Interviewer: What chemical problem does this site pose?

Designer: The target, methylated-DNA--[protein]-cysteine S-methyltransferase from Gulosibacter, presents acidic helices interrupted by an arginine, beside loops with exposed backbone. Our arginine-rich minibinder has to fit that mixed surface. All structures and binding effects here are model predictions, so experiments could disagree.

Interviewer: The target sequence is: MTGLRRIETTFGELGLEATDAGLTRLWLPGSLPLGFGSLAGSAAQERHLDQAERELREYFAGEREQFTVTLDWSQATSGFTGEVQRALAEIPYGQTCSYGEMADRLGHPRAARAVGTACSKNPLPIFSACHRVVKSDGSVGFYGGGEAMKHELLELEERVIGQR

The starting binder, our first reference, is: SRRRRAYIARLRRKARRLRRLMRRAARRIRRGRDSERYRRIYRRLRRRYGWVRWSLRRELAKLAAQ

Folding the sequences together gives this model.
């Protein structure tokens, strides 16, 4: 049984999915399935969804740099793809690395294309920060919510860091 | 380890390269021509430089713990 929640944000509508164990998926506006709607889940699922929604709103407001909601990776891809997706959460707020730099960090310096594929398949964007992976010249690459959203997320994080 | 030291060396070279590029962009900003374009370039470089420096600190700490 999976709890579902559709939330409206300044970037558009997002979809959240949760099991009793935690969040399993965030759908960006460009990726939100047709007909996705809120569906009440168990008490545990509703607790995860409430926390995720609260933390996302704080993040978009520039009031949160790190997430504490539990992520349930049990259904995520194993192997290098999964390794990348979990490593994205380690990229610090307000910083970026290139696809090649992430590949090199993970011990596979020639695997930049595979990092890009892993980013495009990331089930938990924002919580695991694929928006912080960019091309080698610093320009943004593909993002499920569109390149404009990727730019805006990076600019948000830079503004918050600059106010410190 | 030998692999970790090689990675640290690559991070150091990248940090030096990024800092040189940031200085070049800062000079273009001060000259006033296309300064908004170079401010965007500078910010992109700074975000990359931050990650490289953070990674370097992490890898040096891991090496010291061996």
């Amino acid at each position: 049984m999976t709890g579902l929640r559709r939330i409206e944000t300044t970037f558009g509508e997002l979809g959240l999915e949760a099991t009793d164990a935690g969040l399993t998926r965030l759908w960006l506006p460009g990726s939100l399935p047709l007909g996705f709607g809120s569906l009440a889940g168990s008490a545990a699922q509703e607790r995860h969804l409430d926390q995720a929604e609260r933390e996302l709103r704080e993040y978009f407001a520039g009031e949160r740099e790190q997430f504490t909601v539990t992520l349930d990776w049990s259904q995520a891809t194993s192997g290098f793809t999964g390794e990348v997706q979990r490593a994205l959460a380690e990229i610090p707020y307000g910083q970026t690395c290139s696809y090649g730099e992430m590949a090199d960090r993970l011990g596979h310096p020639r695997a930049a294309r595979a990092v890009g594929t892993a980013c495009s398949k990331n089930p938990l964007p924002i919580f695991s920060a694929c928006h912080r992976v960019v091309k080698s010249d610093g320009s943004v690459g593909f993002y499920g919510g569109g390149e404009a959203m990727k730019h805006e997320l990076l600019e948000l994080e830079e503004r918050v860091i600059g106010q410190r | 380890s030998r692999r970790r030291r090689a990675y640290i060396a690559r991070l150091r070279r990248k940090a030096r390269r990024l800092r040189r590029l940031m200085r070049r962009a800062a000079r273009r900003i001060r000259r006033g021509r296309d300064s908004e374009r170079y401010r965007r370039i500078y910010r992109r470089l700074r975000r990359r430089y931050g990650w490289v420096r953070w990674s370097l600190r992490r890898e040096l700490a891991k090496l010291a713990a061996q």

What does mutating the binder's Arg58 to Glu do?

Designer: Arg58, on the second helix, forms a salt bridge with the target's Glu90 but lies near its Arg105. Predicted binding is stronger, and this design becomes the reference. Glu58 holds no lasting contact, so relieved repulsion from Arg105 probably outweighs the lost bridge.

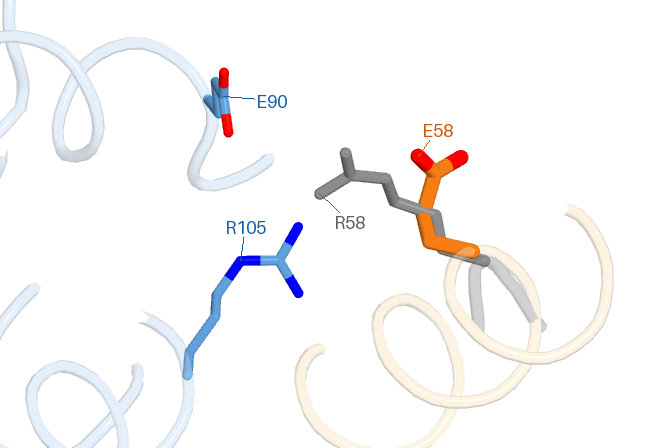
Arg58 to Glu near Glu90 and Arg105, with the old side chain gray, the new one orange and target residues blue. Here and below, any dashes link polar atoms that lie close in one sampled model; a bond that most other predictions lack is treated as absent in the text.

Interviewer: What about Arg44 to Tyr with Arg47 to Glu?

Designer: Arg44 rests on the target's Gly138. Arg47 lies against target Gln95 and Thr96, bonds backbone to backbone with Thr96, and pairs with Glu158. Computed binding goes down sharply. Tyr44 hydrogen-bonds to the target's Ser136 backbone, but Glu47 only grazes Thr96. An acid near Glu158 may be costly, though the mutations aren't separated.

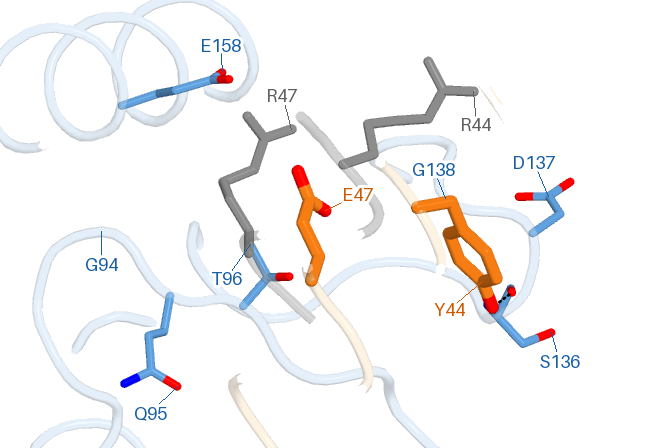
Arg47 to Glu and Arg44 to Tyr, with target Thr96, Ser136, Gly138 and Glu158.

Interviewer: And Arg40 to Leu with Ser55 to Ala?

Designer: Arg40 has no persistent target contact, while Ser55 hydrogen-bonds to the target's Arg105. The calculation favors the pair, and both join Glu58 in the reference. Leu40 stays unengaged and Ala55 just brushes Arg105, but salt bridges form from binder Glu59 to Arg105 and from binder Arg43 to target Glu158. Those may explain the gain, which neither mutation can claim alone.

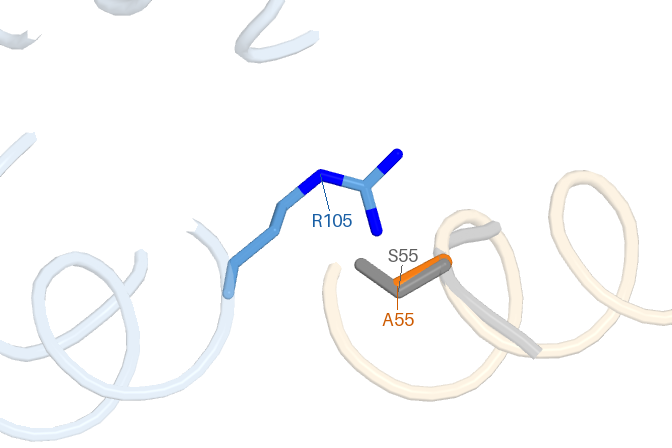
Ser55 to Ala beside target Arg105.

Interviewer: How does Tyr7 to Lys fare?

Designer: Tyr7, on the first helix, leans on the target's Asp104 and Arg105. Predicted binding is much weaker. Lys7 hardly reaches either, and the binder's Glu59 loses its bridge. The ring likely supplies packing that a flexible cation beside Arg105 cannot.

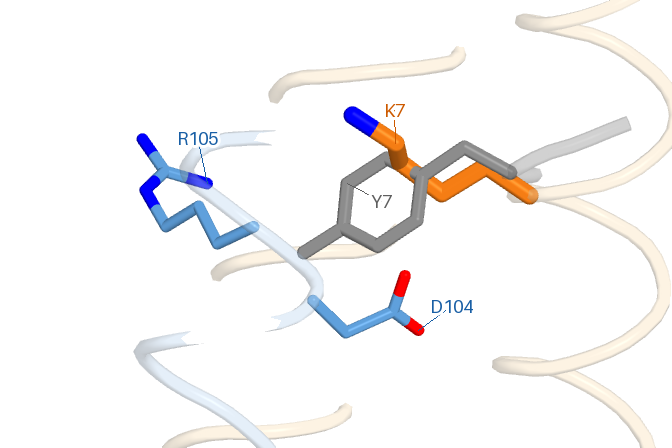
Tyr7 to Lys, with target Asp104 and Arg105.

Interviewer: Arg13 to Ala with Arg37 to Lys?

Designer: Neither arginine engages the target steadily. Computed binding is essentially unchanged, so the reference stays. The replacements also remain out of contact.

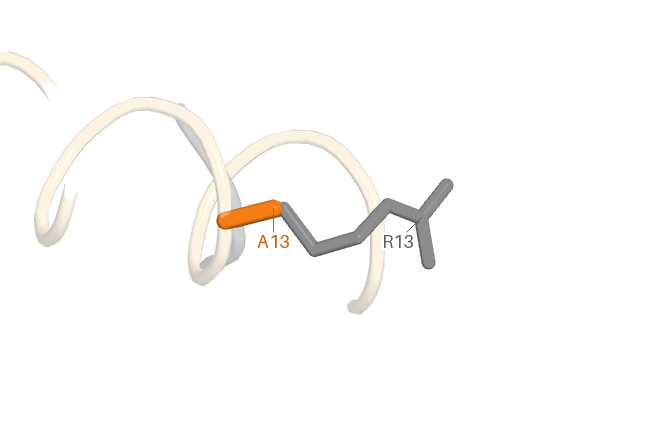
Arg13 to Ala, with no target residue near enough to draw.

Interviewer: Suppose Arg44 goes to Asp and Glu58 to Lys?

Designer: Arg44 lies on the target's Gly138 and Ser139, and Glu58 now skims Arg105. This design is strongly disfavored by the calculation. The binder docks differently, with Asp44 disengaged and Lys58 hydrogen-bonded to the target's Thr96 backbone. Lost loop packing and restored positive charge could both unsettle the original placement.

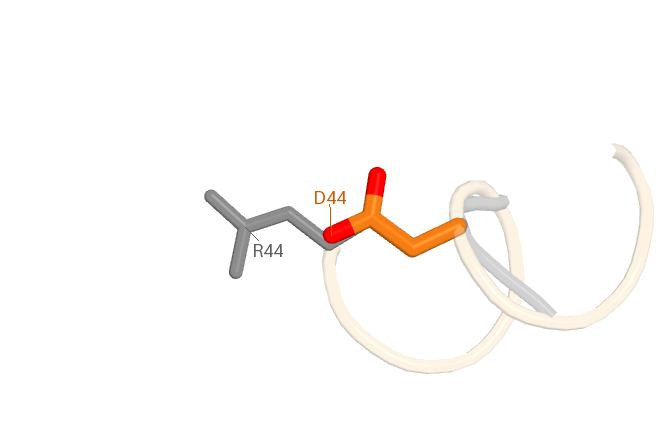
Arg44 to Asp, with the old binder overlaid on the new pose and no target residue near enough to draw.

Interviewer: What happens with Arg44 to Phe and Lys62 to Met?

Designer: Arg44 has those same loop contacts, and Lys62 sits near the like charge of target Arg105. Computed binding goes down. Phe44 meets the target's Val134 and Gly138, while Met62 makes no regular contact. Removing repulsion should help, so I suspect losing Arg44, without being able to isolate it.

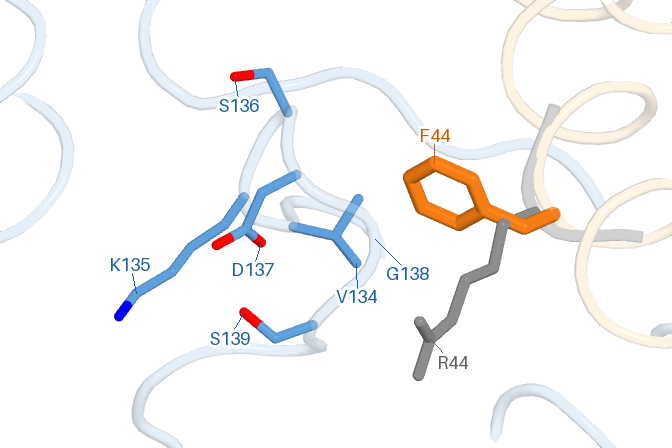
Arg44 to Phe beside the target loop from Val134 to Ser139.

Interviewer: And Glu58 to Phe alone?

Designer: Glu58 only just reaches the target's Arg105. Predicted binding is weaker. Phe58 touches it just as lightly, suggesting that the negative charge helps even without a salt bridge.

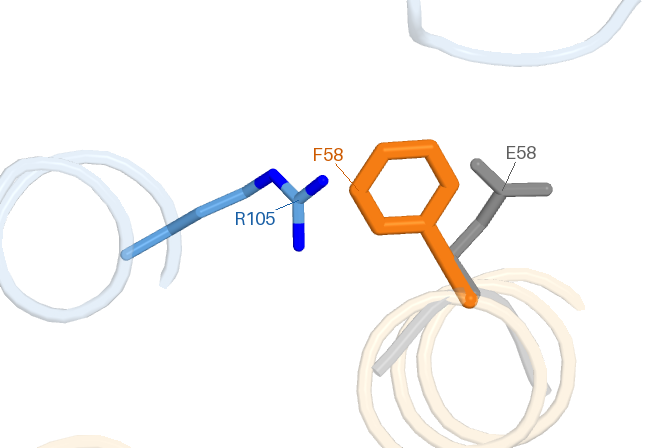
Glu58 to Phe near target Arg105.

Interviewer: What does Val52 to Asn do?

Designer: Val52 grazes the target's Glu101. The calculation shows no clear preference, and the reference stands. Asn52 loses that touch, which apparently contributes little.

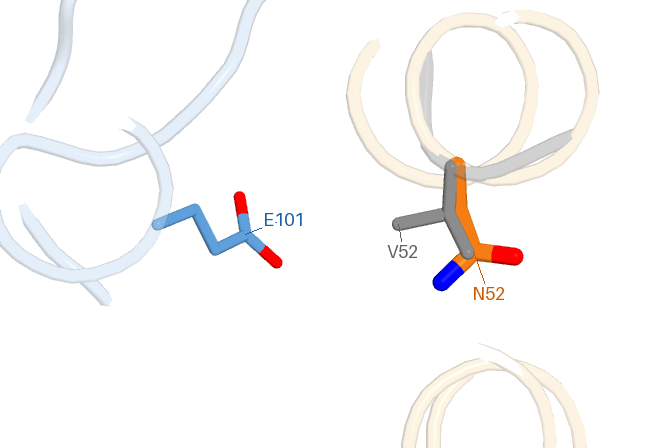
Val52 to Asn near target Glu101.

Interviewer: How about Arg28 to Lys with Arg37 to Lys?

Designer: Both lack stable target contacts. Predicted binding is about the same, and neither mutation is kept. The lysines preserve the charge and stay uninvolved.

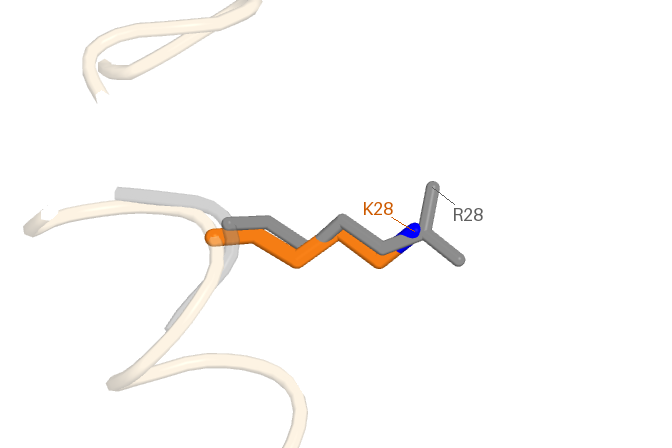
Arg28 to Lys, with no target residue within drawing range.

Interviewer: Lys14 to His with Trp54 to Tyr?

Designer: Lys14 forms a salt bridge with the target's Glu101, and Trp54 covers its Glu90, Pro92 and Arg105. The pair is disfavored by the calculation. His14 hydrogen-bonds to Glu101 instead, Tyr54 no longer covers Arg105, and binder Trp51 loses its backbone bond to target Gln95. Despite new contacts elsewhere, the lost charge pair or smaller ring may be responsible.

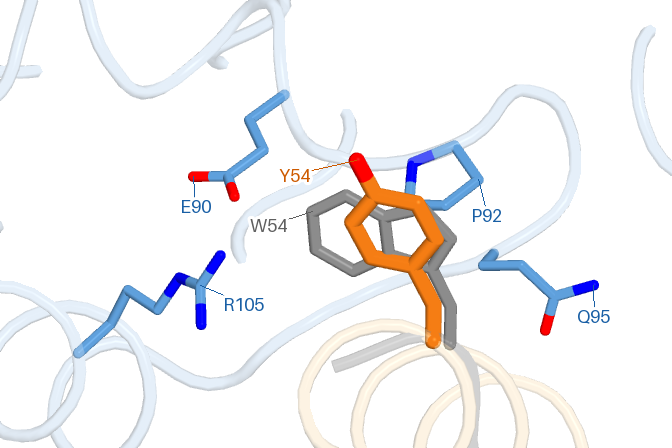
Trp54 to Tyr, with target Glu90, Pro92, Gln95 and Arg105.

Interviewer: What about Tyr38 to His with Trp51 to Phe?

Designer: Tyr38 has no firm target contact. Trp51 makes that backbone bond and nestles against target Thr96, Cys97, Glu101 and Arg105. Computed binding holds roughly level, leaving the reference in place. His38 is unengaged, while Phe51 keeps the bond and sits against target Ile91, Thr96 and Cys97. A smaller aromatic seems adequate here.

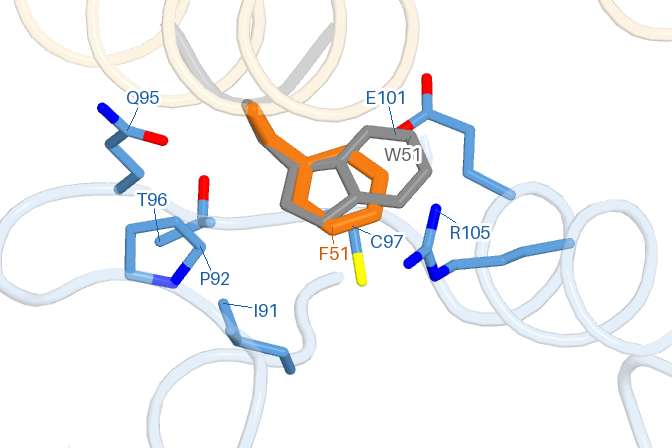
Trp51 to Phe among target Ile91, Gln95, Thr96, Cys97, Glu101 and Arg105.

Interviewer: And Ala25 to Gln?

Designer: Ala25, on the first helix, doesn't engage the target. Predicted binding hardly changes, so Ala stays. Gln25 finds no partner either.

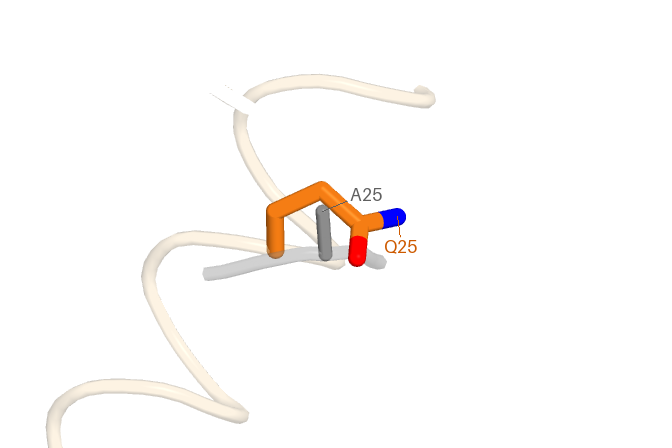
Ala25 to Gln, with no target residue close enough to show.

Interviewer: What follows from Arg10 to Met with Trp54 to Asp?

Designer: Arg10 pairs with the target's Asp104, and Trp54 spans Glu90, Pro92 and Arg105. Computed binding goes down steeply. No reliable placement emerges, so the new contacts are unknown. Removing a salt bridge and a broad ring together plausibly costs too much anchoring.

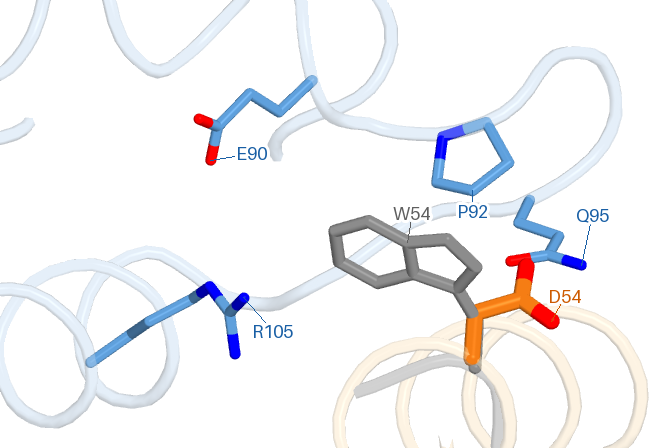
Trp54 to Asp, overlaid on the earlier design's pose, with target Glu90, Pro92, Gln95 and Arg105.

Interviewer: Arg44 to Val with Arg47 to Lys?

Designer: Arg44 contacts the target's Gly138 and Ser139, while Arg47 holds its Gln95, Thr96 and Glu158. Predicted binding is far weaker. Val44 retains only Gly138. Lys47 keeps the Glu158 bridge but loses the loop packing and backbone bond. Charge at 47 alone seems insufficient, although Val44 may share the blame.

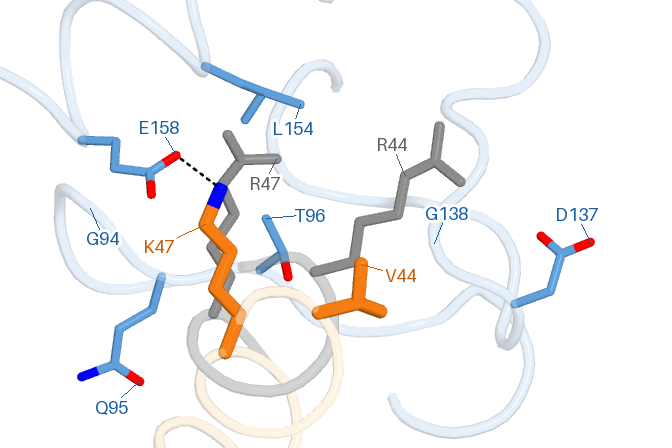
Arg47 to Lys and Arg44 to Val, with target Gln95, Thr96, Gly138 and Glu158.

Interviewer: And Arg2 to Pro?

Designer: Arg2 starts the first helix without a settled target contact. The calculation is indifferent, and the reference stays. Pro2 is also unengaged, and helices often tolerate proline at their start.

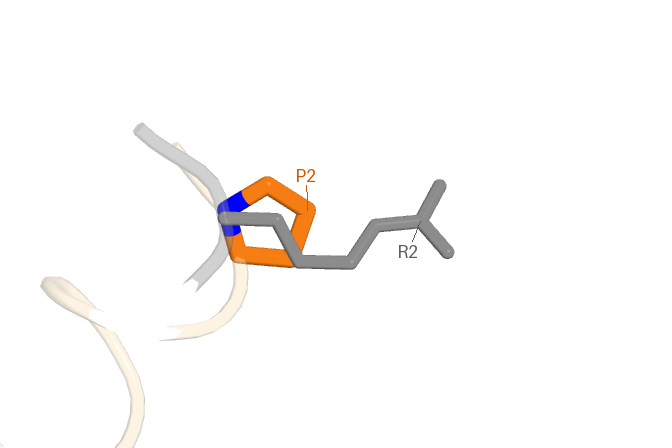
Arg2 to Pro, with no target residue near enough to draw.

Interviewer: Which design comes out best overall?

Designer: The one carrying Arg40 to Leu, Ser55 to Ala and Arg58 to Glu. Its predicted binding is much stronger than the starting binder's, with a confidently modelled interface.

Its sequence is: SRRRRAYIARLRRKARRLRRLMRRAARRIRRGRDSERYRLIYRRLRRRYGWVRWALREELAKLAAQ

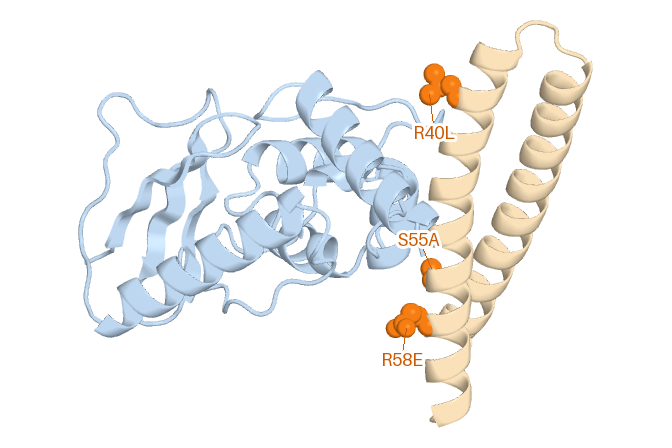
The final complex, with the target pale blue, the binder pale orange and side chains that differ from the start as orange spheres.

Interviewer: So what does this target want from a binder?

Designer: The predictions favor positive side chains facing its acids: binder Arg10 at Asp104, Lys14 and Arg48 at Glu101, and Arg43, Arg46 and Arg47 at Glu158, though none is tested singly. Around the target's Arg105, they favor the binder's acidic Glu58 and Glu59 and aromatic Tyr7 and Trp54, with Leu40 and Ala55 retained as a pair. Binder position 51 accommodates Trp or Phe against the target's Thr96 and Cys97.

They disfavor a cation at binder position 7 or 58, and every design that replaces Arg44, Arg47 or Trp54, always in paired mutations. Keep those side chains and the backbone bonds to the target's Gln95 and Thr96. Outlying binder positions such as 2, 13, 25, 28 and 37 appear freer to vary.